Mutating a nanobody against a Streptomyces DUF1877 family protein

The starting design is a 113-residue nanobody (VHH) that sits against its target, a DUF1877 family protein from Streptomyces, using all three CDR loops and part of its framework.

Target sequence: MEFFIAPDDEAAAQVKGFGTRGAFEAVPGGIYDPSDAVVEWESLFTGTSPQVLMQAGEPRIITEITNDGCYVFVVSDRVMALLATADEASLAGVAQGWAQLRQGDGEDIHEEEAFAHLGALADLARSAVGQGARLYCSVT

Starting design: EVQLVESGGGVVQPGGSLRLSCVASRITRRLSFIAWYRQTPGNQRDWLATIGRYGRTLYADSVKGRFTVSRDNAKNTVYLQMNSLRPEDTALYYCRDMIYDYWGQGTLVTVSS

Numbering runs sequentially along each chain, not by an antibody scheme. In the binder's CDR2, R53 forms salt bridges with the target's D36, E40, D105 and E107, while Y54, R56 and L58 cover a surface that includes target M54, P59 and I61. Binder F33, in CDR1, rests on target D33 and V139, and CDR3 meets the target loop from I31 to D33. Framework residues Y37 and W47 reach the target loop from I65 to G69. All structures and effects described here are computed predictions, and binding has not been measured.

Each trial mutates the parent, meaning the best design so far.

1. What does Y54F do in CDR2? It ranks lower than the starting design, which remains the parent. Phenylalanine still lies against target D36, E40, P50 and M54, but loses the hydrogen bond to E40 and the contact with Q51. In this parent, the tyrosine hydroxyl seems to help secure the ring.

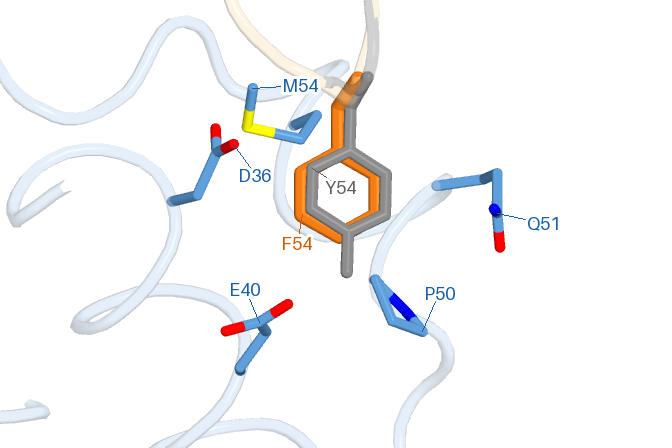
Y54F beside target E40, Q51 and M54, with the old side chain gray, the new one orange and target residues blue. Dashes in these pictures mark polar contacts in a single prediction; only those that persist from model to model count as bonds in the text.

2. How does R56P, also in CDR2, fare? It is predicted to weaken binding greatly and is discarded. Arginine leans on target M54 and P59 and hydrogen-bonds to the P59 backbone. The proline variant cannot be placed reliably, so its contacts are unknown. Proline restricts the backbone and lacks an amide hydrogen, which may distort the binder's loop.

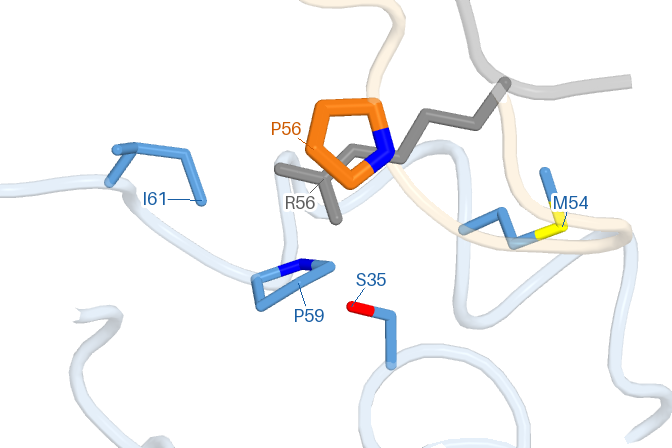
R56P with target S35, M54, P59 and I61.

3. What follows from S32A in CDR1? The mutation is computed to be favorable and enters the parent. Serine and alanine both only graze target E107, so the contacts do not explain the gain.

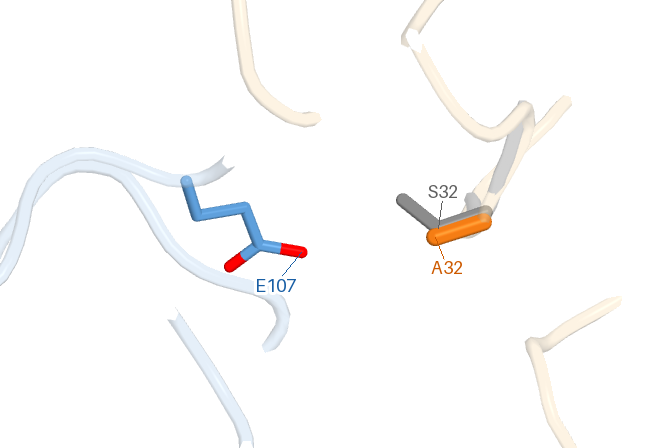
S32A next to target E107.

4. How does G52K+I99W compare with this parent? The pair ranks far worse and is dropped. Where glycine made little contact, K52 forms a salt bridge with target D33 and a hydrogen bond with S35. Binder W99 keeps the isoleucine's partners and adds target P34. Elsewhere, binder F33 loses target V139, and binder Y37 loses target D68. This trial alone cannot divide the blame between the mutations.

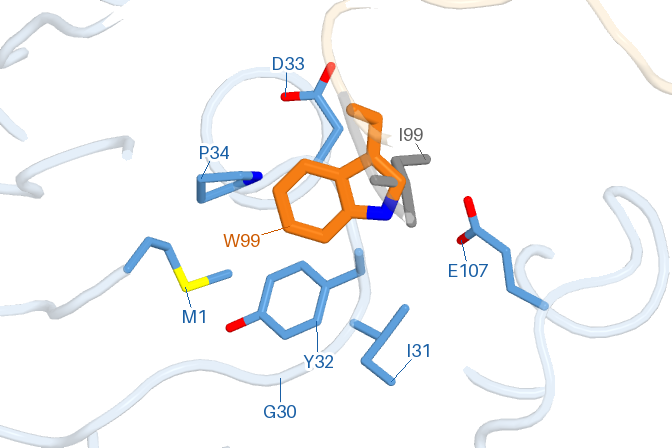
I99W in the double mutant, with target I31, Y32, D33 and P34.

5. What does I99W do by itself? It is predicted to impair binding severely, so the parent keeps isoleucine. Tryptophan retains target I31, Y32 and D33, reaches M1 and G30, and hydrogen-bonds to the I31 backbone. Added contacts need not mean a better fit: the large ring may be hard to accommodate against this loop.

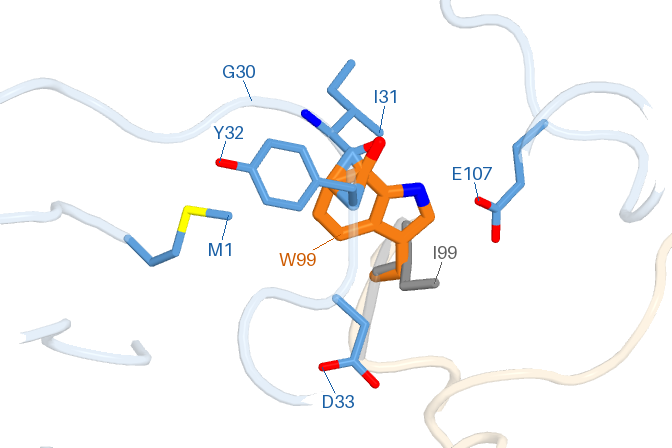
I99W alone, with target M1, G30, I31, Y32 and D33.

6. What happens with R53N, facing the target's acidic cluster? The design ranks about the same, and R53 stays. Asparagine preserves the hydrogen bond from the binder's backbone to target D36 but gives up the salt bridges. Those may earn little overall, perhaps because pairing charges costs them water and arginine also sits near the target's positive R102.

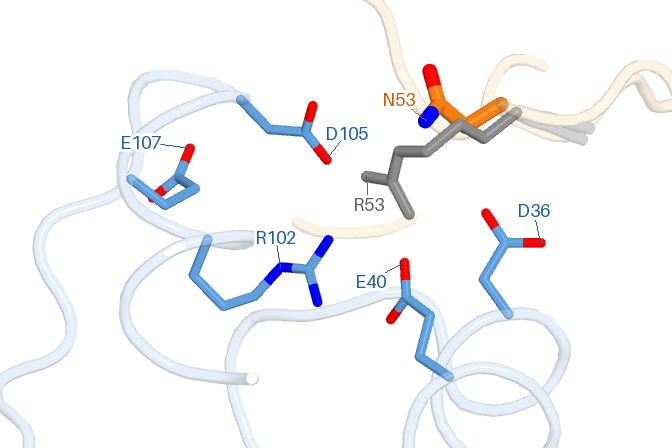
R53N among target D36, E40, R102, D105 and E107.

7. Where does I99K rank? It ranks far lower and is set aside. Lysine still touches target Y32 and gains a salt bridge with E107, but leaves I31 and D33. Binder R30 also loses its salt bridge with target D105. The new charge pair appears a poor substitute for isoleucine's nonpolar fit.

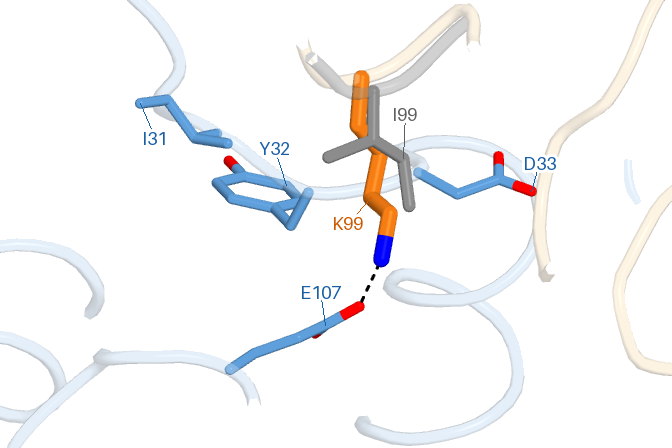
I99K with target I31, Y32, D33 and E107.

8. What is the effect of I99G? It is computed to be unfavorable, and the parent stands. Glycine only brushes target I31 and Y32, where isoleucine made full contact. The penalty is smaller than for tryptophan or lysine, suggesting that an ill-suited side chain here costs more than an absent one.

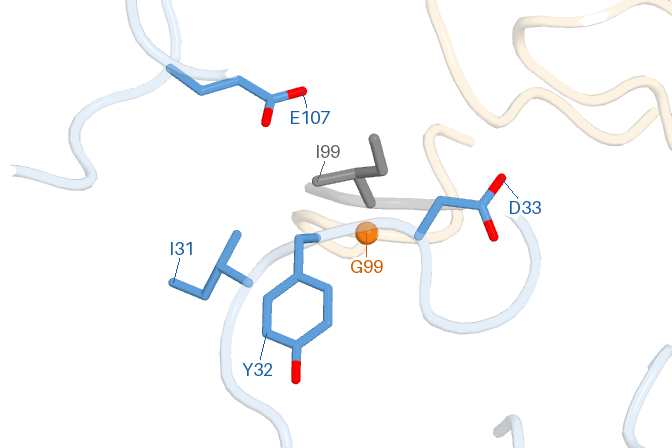
I99G beside target I31, Y32 and D33.

9. What comes of G52W in CDR2? It is predicted to strengthen binding and is carried forward. Glycine scarcely met target D33 and D36, whereas tryptophan settles against target I61, I65 and Y71 and hydrogen-bonds to Y71. Binder F33 also gains target Y71, although binder Y37 lets go of target D68. Covering this largely hydrophobic patch with a broad ring probably accounts for the gain.

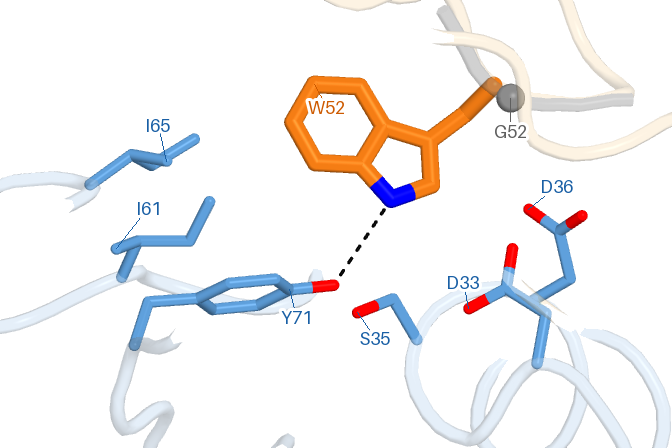
G52W with target D33, D36, I61, I65 and Y71.

10. How does R30K in CDR1 affect the design? Predicted binding is essentially unchanged, and the parent keeps arginine. Either residue rests on target D105 and shares a backbone-to-backbone hydrogen bond with it, as fits an exchange between long, positive side chains.

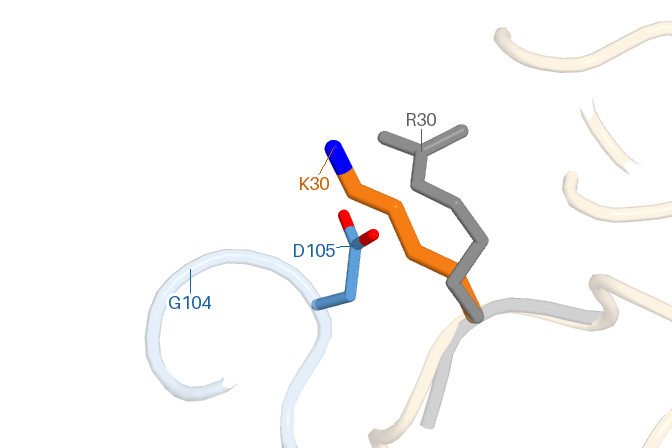
R30K next to target G104 and D105.

11. What does F33R+L58A bring? The pair ranks higher and becomes the parent. Binder F33 lay against target D33, Y71 and V139; arginine keeps the D33 contact, adds a salt bridge to it and hydrogen-bonds to Y71. At binder position 58, alanine nearly withdraws from target I65, which leucine touched. Matching the aspartate's charge is a plausible benefit, but neither mutation is tested alone, so the credit belongs to the pair.

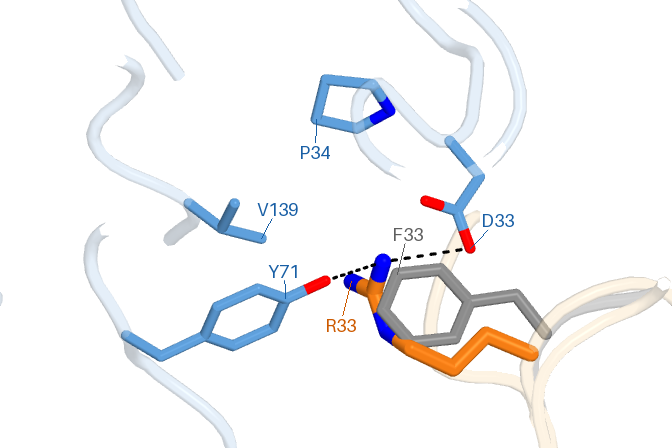
F33R with target D33, P34, Y71 and V139.

12. How does R30K+G55N turn out? It ranks roughly level with the parent and is not adopted. Lysine again reproduces the arginine's contacts with target D105. Binder G55 only skimmed target M54, and asparagine finds no lasting partner, so the interface changes little.

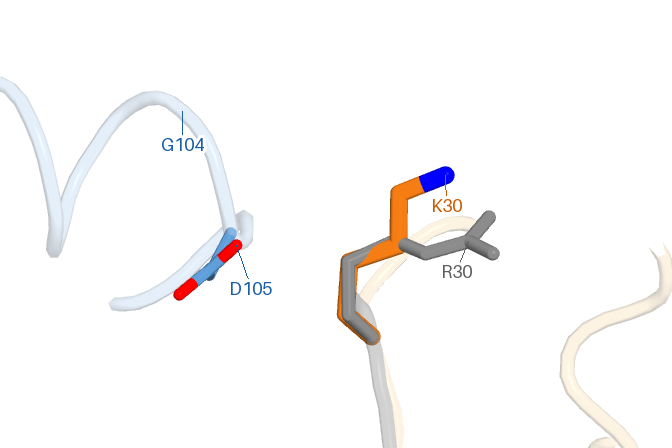
R30K in the double mutant, beside target G104 and D105.

13. What does Y54F do in the present parent? It is computed to be about neutral, and tyrosine stays. The hydrogen bond to target E40 disappears as in trial 1, but the ring now keeps all its neighbors, including target V39 and Q51. The hydroxyl may matter less when the surrounding interface holds the ring in place.

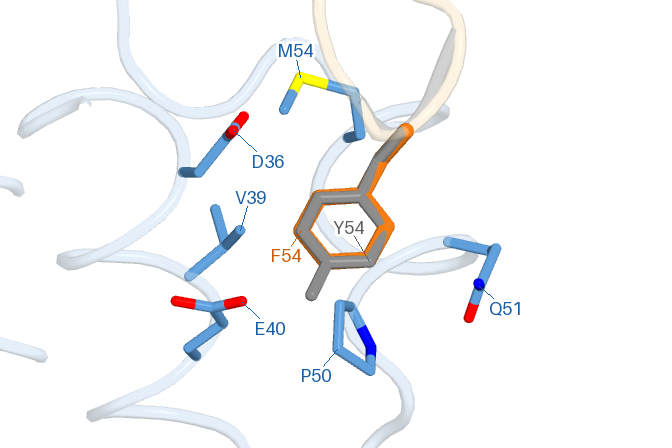
Y54F among target D36, V39, E40, P50, Q51 and M54.

14. Where does R30S leave the design? Its rank hardly moves, and the parent is retained. Serine keeps the backbone hydrogen bond and the contact with target D105, and adds a hydrogen bond of its own to that residue. Together with R30K, this suggests that the position needs neither length nor positive charge.

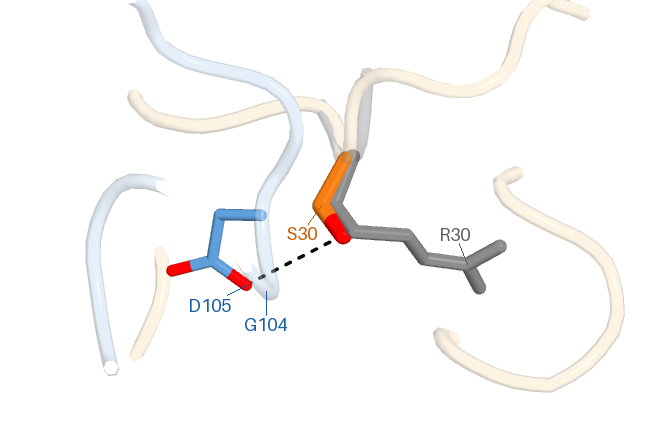
R30S next to target G104 and D105.

15. What results from reversing a charge with R56D? Predicted binding stays about the same, and arginine is kept. Aspartate still touches target M54 but loses P59 and I61, along with the hydrogen bonds to the target backbone at G57, E58 and P59. These contacts seem dispensable here. That supports a backbone explanation for the proline result, although the parents differ.

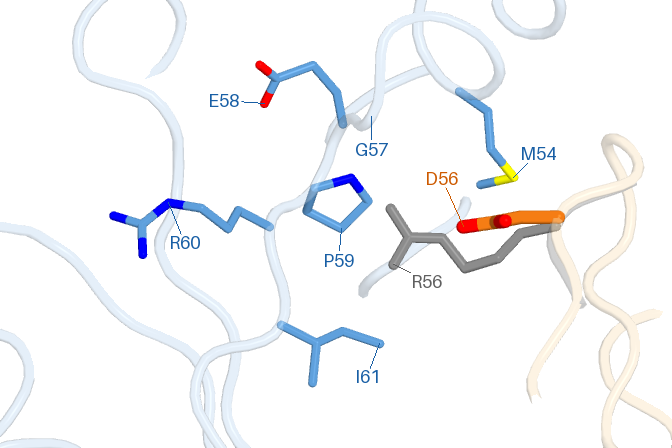
R56D with target M54, G57, E58, P59 and I61.

The best design is the parent from trial 11, which carries S32A+F33R+G52W+L58A. It ranks far better than the start, and its interface is predicted with confidence.

Final design: EVQLVESGGGVVQPGGSLRLSCVASRITRRLARIAWYRQTPGNQRDWLATIWRYGRTAYADSVKGRFTVSRDNAKNTVYLQMNSLRPEDTALYYCRDMIYDYWGQGTLVTVSS

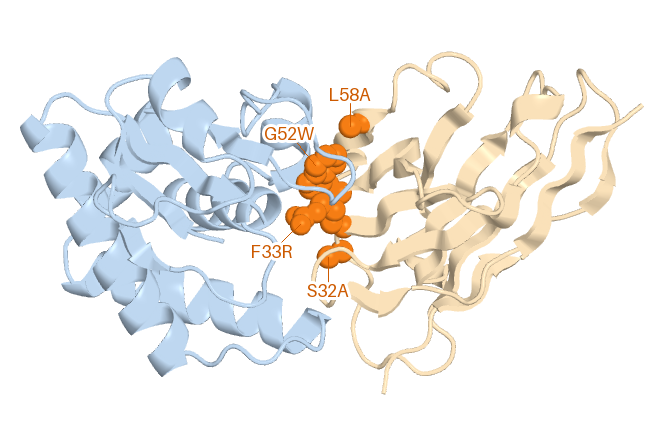
The final complex, with the target pale blue, the binder pale orange and the side chains that differ from the start as orange spheres.

Against this target, the predictions favor tryptophan at binder position 52, covering target I61, I65 and Y71, and a medium-sized nonpolar side chain, isoleucine, at binder position 99, against target I31 to D33. They also favor binder R33, facing target D33, together with a small residue at binder position 58, and they prefer binder A32 for reasons the contacts leave open. An aromatic ring at binder position 54 lies across the target's helices, with tyrosine the safer choice.

Binder positions 30, 53 and 56 contact the target, yet each can trade arginine for the polar residues tried with little predicted cost. The changes to avoid are proline at binder position 56 and, at 99, a bulky ring, a positive charge or the loss of the side chain.